# Tuning a nanobody against a Clostridium tetratricopeptide repeat protein

The starting design is a 121-residue nanobody that lays its CDR3 across the helices and loops of a tetratricopeptide repeat protein from Clostridium tyrobutyricum, with CDR1 and CDR2 on the flanks.

Target sequence: MNNFDIGKCFFSLGNYQKAINCFKLVPDNFDKYNDSLYFRAFCLVKLNQSREALRILKTLLNAGYMGYNEDFSCFIYNIGFLYCKLGYIKKAYLYMKYALACDNNSLEFIPNMLKVENIVLGIHQNRQL

Starting nanobody: QVQLQESGGGVVGPGGSLRLACAFSGRTFSNYEMAWFRQTPGEERDFVAAISWSGGVTSYGDFVEGRFTITRDNAKNTVNLQMNFLKPEDTADYYCAAENLLALGSGYAYWGQGTQVTVSS

Structure prediction before any mutation:
């Protein structure tokens, strides 16, 4: 098994630091290198290091990463989720709307998109009063 | 689009066994944690069992008491619930549910239509 596969095994077991250690050993010329960075970001979220996780996802976006198994909408949604978790509600809303525009029928995104949308609508309503 | 289809429900006497199956389609099955829930009319859904996307971690509701076993077969895109030593209080609609662990904070977004299990004397 390669270090990417070993890292995924630790991730599935909830051993997030060990998973990160394995993902860090994935060579930058390996075809799963960008996937290893993506999974490191998930591990960092689980370890309550969401700002560093967001930096990794933004680096991947700028490098043209299309998501794990080409699930680009899910990748964009996760950027939105991290913005929401860090308190950047307007950015979270924009990314989550973009994710839904990229995937016609993804139910995964709806609960958090509605939460963020309601906060944004509440801000606008208060300004009108 | 993820679709879940349960099968294997039916009527059985107390102490009997049933094996439920859930067929998963539409996306990459190995990205999903799978679970079974049950519901009786007028009540909220109760958690029965969950299995990690690799199959290496399982968890069970307290009422299961070692009588049920959740398994998955990633080659066949199926999850099963082996139900042994069934009691009348296990009578319920049983639902398969899926959570994409790579969609942060999403929860169980996909549900099947359910399969009825009836335990009667």

Numbering is sequential along each chain and follows no antibody scheme. Every structure and binding effect here is a computed estimate awaiting experimental confirmation.

In CDR3, Leu102 lies against target Phe39, Phe42 and Tyr68, and Leu104 against target Phe42, Val45, Asn78, Phe81 and Leu82. The binder's Tyr32, Asn100 and Tyr110 all hydrogen-bond to target Glu108, while its Arg27 pairs with target Asp103. Each trial mutates the best design so far, the parent.

## Trial 1: V57A and Y110G

Against the parent, the predicted outcome for V57A with Y110G is a loss. In CDR2, Ala57 only grazes target Leu13, where valine packed. Gly110 gives up the tyrosine's packing and hydrogen bonds with target Leu107 and Glu108. Both mutations strip away contact, so either could be responsible.

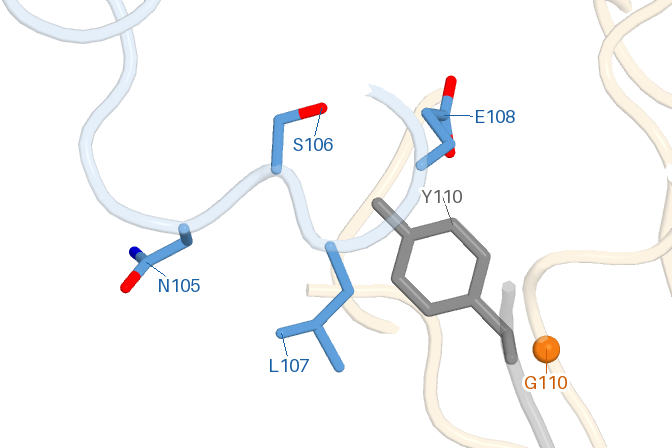
Y110G beside target Leu107 and Glu108, with the old side chain gray, the new one orange and the target's residues blue. In every panel, a dashed line is a polar contact in that particular model; the text goes by what most predictions agree on, which may be fewer bonds.

## Trial 2: N31Y and A109V

The N31Y, A109V variant is modelled as a better binder than the parent. In CDR1, Asn31 hardly reached the target, whereas Tyr31 packs on target Tyr68 and hydrogen-bonds to Asn69. Val109 keeps target Leu107 and trades Glu108 for Pro111. Larger side chains plausibly fill space at the rim, and both carry forward.

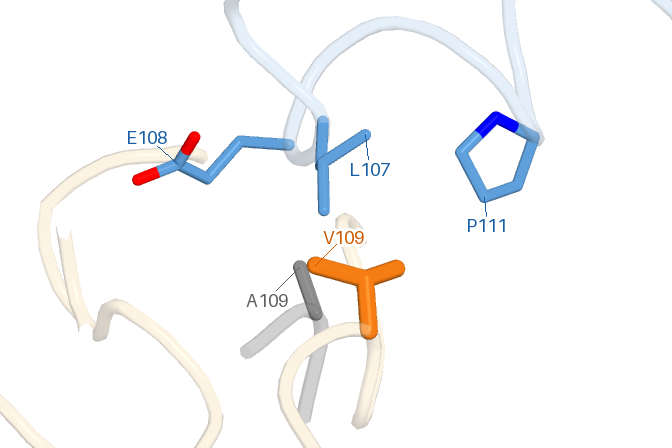
A109V with target Leu107, Glu108 and Pro111.

## Trial 3: A103V and S106K

Predicted binding strength with A103V and S106K is far lower than the parent's. Ala103 sat against target Tyr77 and Glu108, and binder Ser106 against Glu108. The variant finds no reliable pose, so crowding by the larger side chains is only a guess.

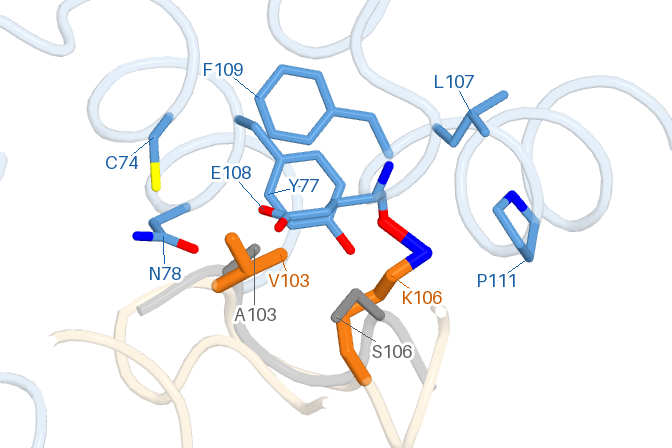
A103V and S106K near target Tyr77 and Glu108.

## Trial 4: W53R and L102Q

Carrying W53R and L102Q, the binder is predicted to be severely impaired. Trp53 in CDR2 covered target Phe11 and Ser12, but arginine merely brushes Tyr68. Gln102 keeps the backbone hydrogen bond to target Asn78 and loses Phe39. Both put polar groups where the aromatic surface probably prefers hydrophobic ones.

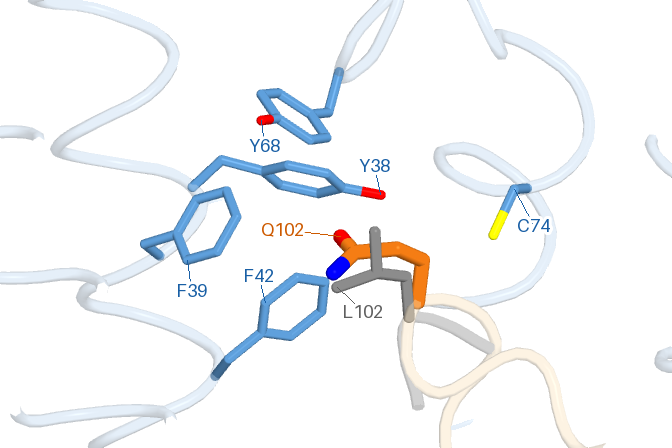
L102Q among target Phe39, Phe42 and Tyr68.

## Trial 5: L104N and S106T

With L104N and S106T, the model expects a much weaker binder than the parent. Asn104 adds a side-chain hydrogen bond to target Asn78 but lets go of Val45 and Leu82, probably a poor exchange in a greasy pocket. Thr106 adds packing on target Tyr77, though its own effect cannot be separated.

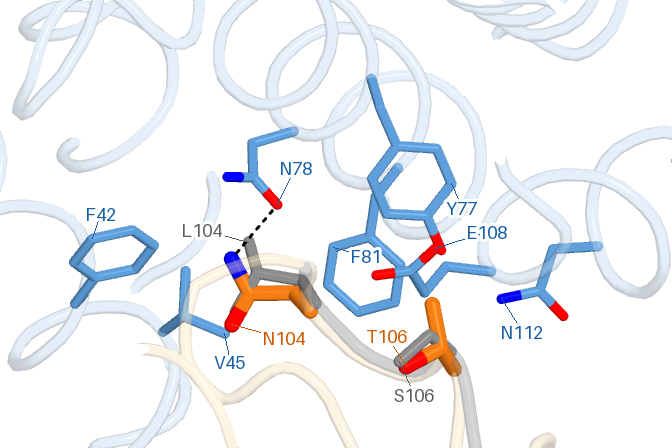
L104N and S106T with target Phe42, Val45, Asn78 and Glu108.

## Trial 6: S52P, E99K and N100R

The computed outcome for S52P, E99K and N100R together is a gain. Asn100 engaged only target Glu108. Arg100 forms salt bridges with target Asp71, Asp103 and Glu108, hydrogen-bonds to Ser73, and packs on Cys74 and Phe109. Binder Tyr31 leaves target Tyr68 and now bonds to the Glu70 backbone.

A long cation in an acidic cluster is the natural explanation. Positions 52 and 99 make no steady contact before or after, but could act through loop shape or overall charge. All three mutations enter the parent.

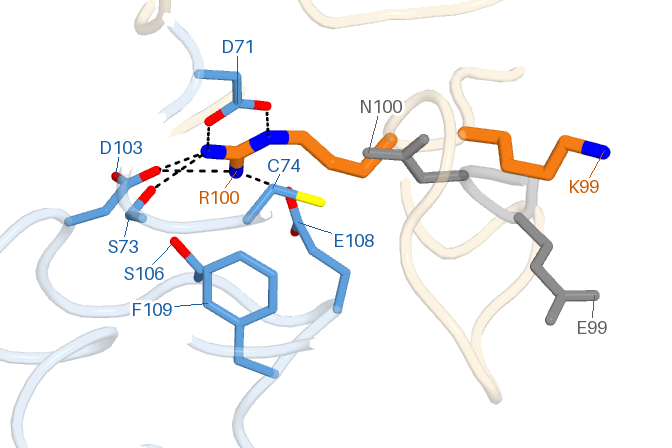
N100R and E99K with target Asp71, Asp103 and Glu108.

## Trial 7: L104F and Y110K

The L104F, Y110K variant is predicted to bind far worse than the parent. Phe104 keeps all of leucine's partners. Lys110, however, loses the hydrogen bonds to target Leu107 and Glu108 and scarcely meets Leu107. The contacts point to the missing tyrosine, although phenylalanine may also have a cost.

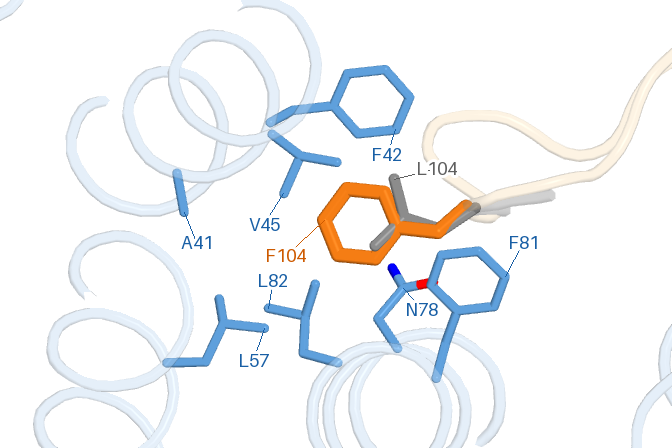
L104F among target Phe42, Val45, Phe81 and Leu82.

## Trial 8: V57R and L104Y

With V57R and L104Y, computed binding strength is about level with the parent's. Arg57 packs on target Ser12 and Leu13, where the parent's valine meets Cys9 and Ser12. Tyr104 preserves leucine's contacts and also reaches target Leu57. The pocket seems able to hold a ring, unless the two effects cancel. Neither mutation is kept.

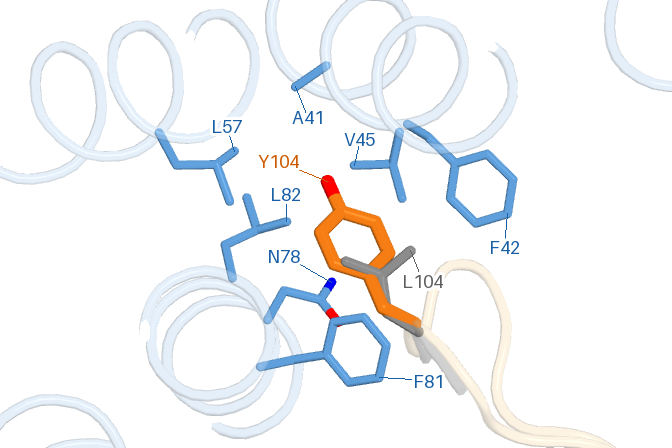
L104Y with target Phe42, Leu57 and Phe81.

## Trial 9: R100D and L104F

Carrying R100D and L104F, the binder is badly impaired in the prediction. Asp100 forfeits the arginine's salt bridges and puts a negative charge beside target Glu108, while CDR1 loses hydrogen bonds. Phe104 again keeps the pocket contacts, making charge reversal the likelier cause.

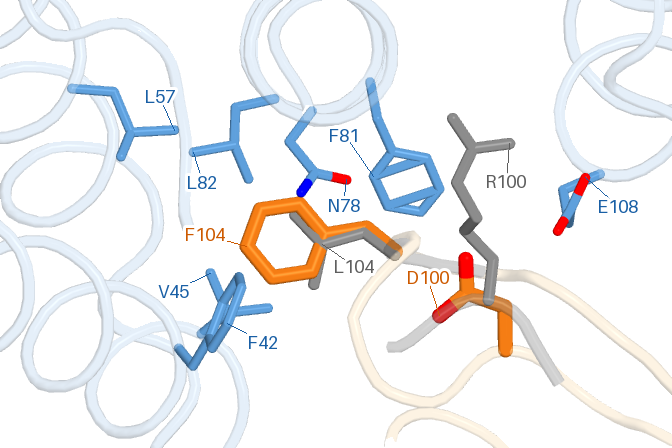
L104F and R100D with target Phe42, Phe81 and Glu108.

## Trial 10: R27K and V57Y

With R27K and V57Y, the nanobody is expected to be a stronger binder than the parent. Lys27 in CDR1 keeps the salt bridge to target Asp103 and the hydrogen bond to target Ser106, but drops arginine's bonds to the Asn104 and Asn105 backbone. Tyr57 moves from target Cys9 and Ser12 to Ser12 and Leu13. The ring may cover that patch better, but the contacts do not clearly explain the gain. Both carry forward.

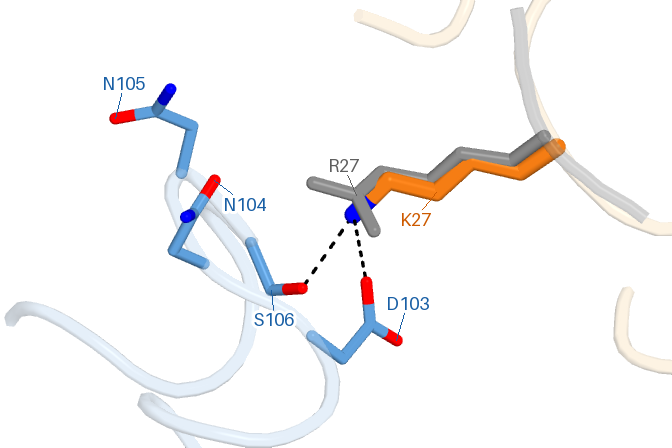
R27K beside target Asp103, Asn104, Asn105 and Ser106.

## Trial 11: Y31I, L102W and Y110F

The modelled outcome for Y31I, L102W and Y110F is a large loss. Ile31 retains only target Asp71, giving up Asn69 and Glu70. Trp102 stays on the aromatic patch but loses target Tyr38. Phe110 still packs on target Leu107 and Glu108, without either hydrogen bond. Any of these could contribute.

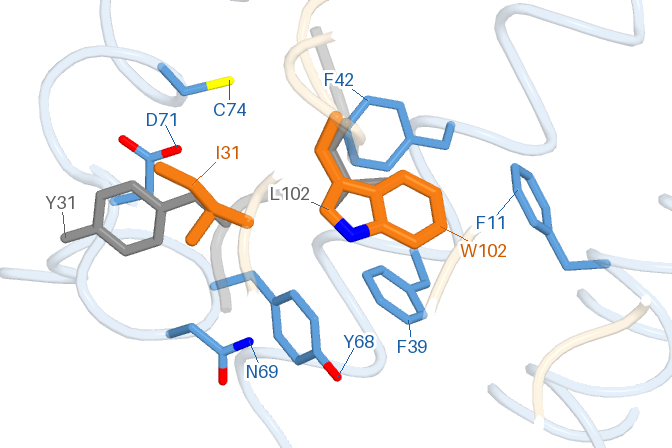
L102W and Y31I with target Phe39, Phe42, Tyr68 and Asp71.

## Trial 12: L102I and G105L

The L102I, G105L variant is computed to be a worse binder than the parent. Ile102 loses target Tyr68, perhaps because it branches closer to the backbone. Leu105 packs on target Phe81, which glycine only skimmed, but binder Ser106 slips off target Glu108. Replacing glycine may strain the loop.

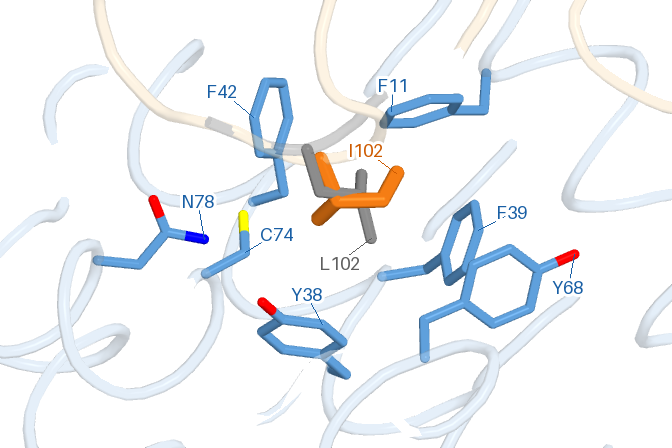
L102I among target Phe11, Tyr38, Phe39, Phe42 and Tyr68.

## Trial 13: Y32P and Y110V

Predicted binding with Y32P and Y110V falls far below the parent's. Both tyrosines hydrogen-bonded to target Glu108, which neither new side chain can do, and proline may also distort CDR1. With no dependable pose, these remain inferences.

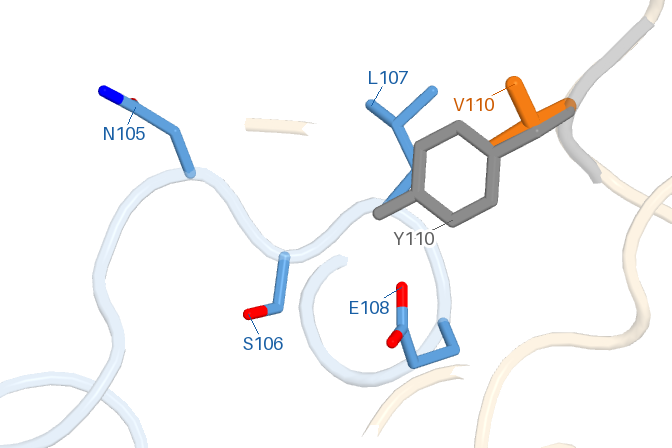
Y110V laid onto the parent's pose, near target Leu107 and Glu108.

## Trial 14: S30N and R100P

Carrying S30N and R100P, the binder is modelled as greatly impaired. Pro100 keeps only target Cys74, abandoning the acidic cluster, and Asn30 loses serine's backbone hydrogen bond to target Asn69. The pose shifts and binder Lys27 parts from target Asp103, consistent with Arg100 having served as an anchor.

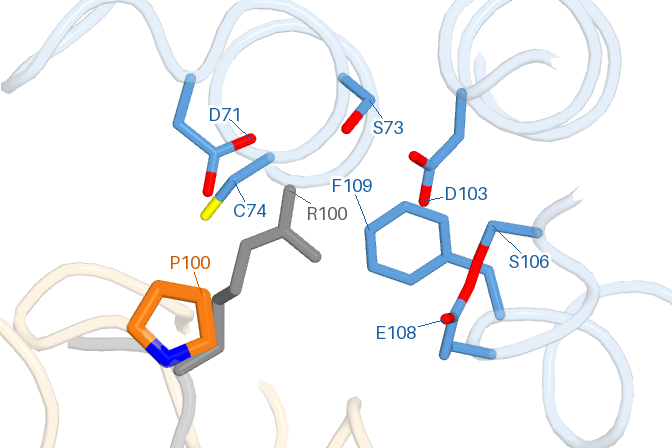
R100P with target Asp71, Cys74, Asp103 and Glu108.

## Trial 15: R100E and L102I

With R100E and L102I, the prediction is a far weaker binder than the parent. No trustworthy pose emerges. Glutamate would face the target carboxylates that arginine paired with, so repulsion is plausible, though isoleucine on the aromatic patch may add to the damage.

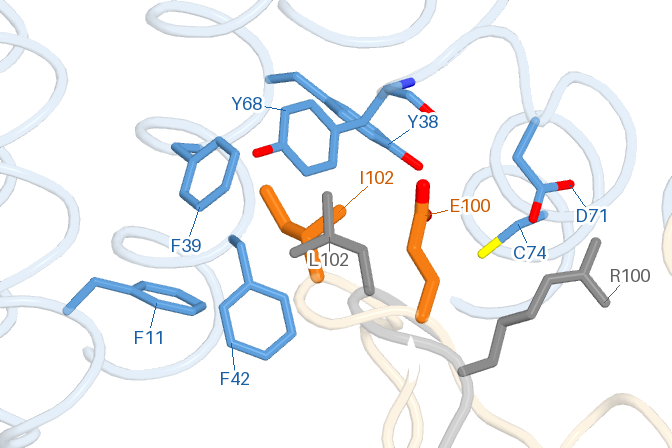
L102I and R100E with target Phe39, Phe42, Tyr68 and Asp71.

## The resulting design

The best design comes from trial 10 and carries R27K, N31Y, S52P, V57Y, E99K, N100R and A109V. It is predicted to bind far better than the start, with a confidently modelled interface.

Final nanobody: QVQLQESGGGVVGPGGSLRLACAFSGKTFSYYEMAWFRQTPGEERDFVAAIPWSGGYTSYGDFVEGRFTITRDNAKNTVNLQMNFLKPEDTADYYCAAKRLLALGSGYVYWGQGTQVTVSS

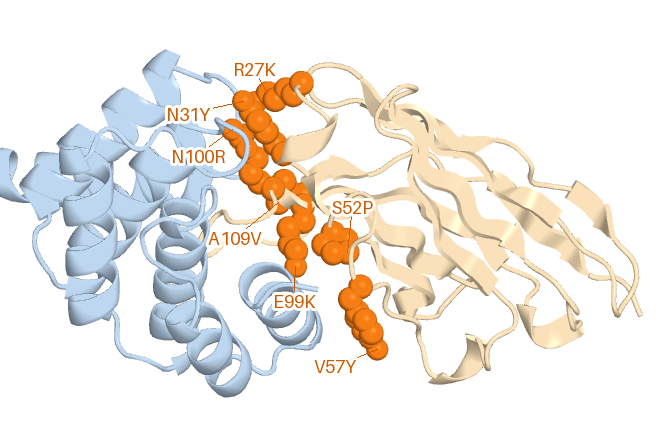
The whole final complex, target pale blue and binder pale orange, with side chains that differ from the start as orange spheres.

## What this target wants

Since mutations always came in groups, preferences at single positions are inferred. The predictions favor positive charge facing the target's acidic cluster: arginine at binder position 100 between Asp71, Asp103 and Glu108, supported by lysine or arginine at 27. They also favor hydrophobic CDR3 side chains on the helices, with Leu102 on the aromatic patch around target Phe39 and Leu104 in the pocket by target Phe81, where tyrosine may be tolerated.

At the edges, the favored binder keeps Tyr32 and Tyr110 hydrogen-bonded to target Glu108, Tyr31 on the target's Asn69 to Asp71 loop, Trp53 and Tyr57 on the target's N-terminal helices, and Val109 against target Leu107.

The predictions argue against an acid or proline at binder position 100, polar amides at 102 or 104, and replacing Tyr110. Reshaping Leu102 or enlarging Ala103, Gly105 or Ser106 in CDR3 also appears only in variants predicted to bind worse.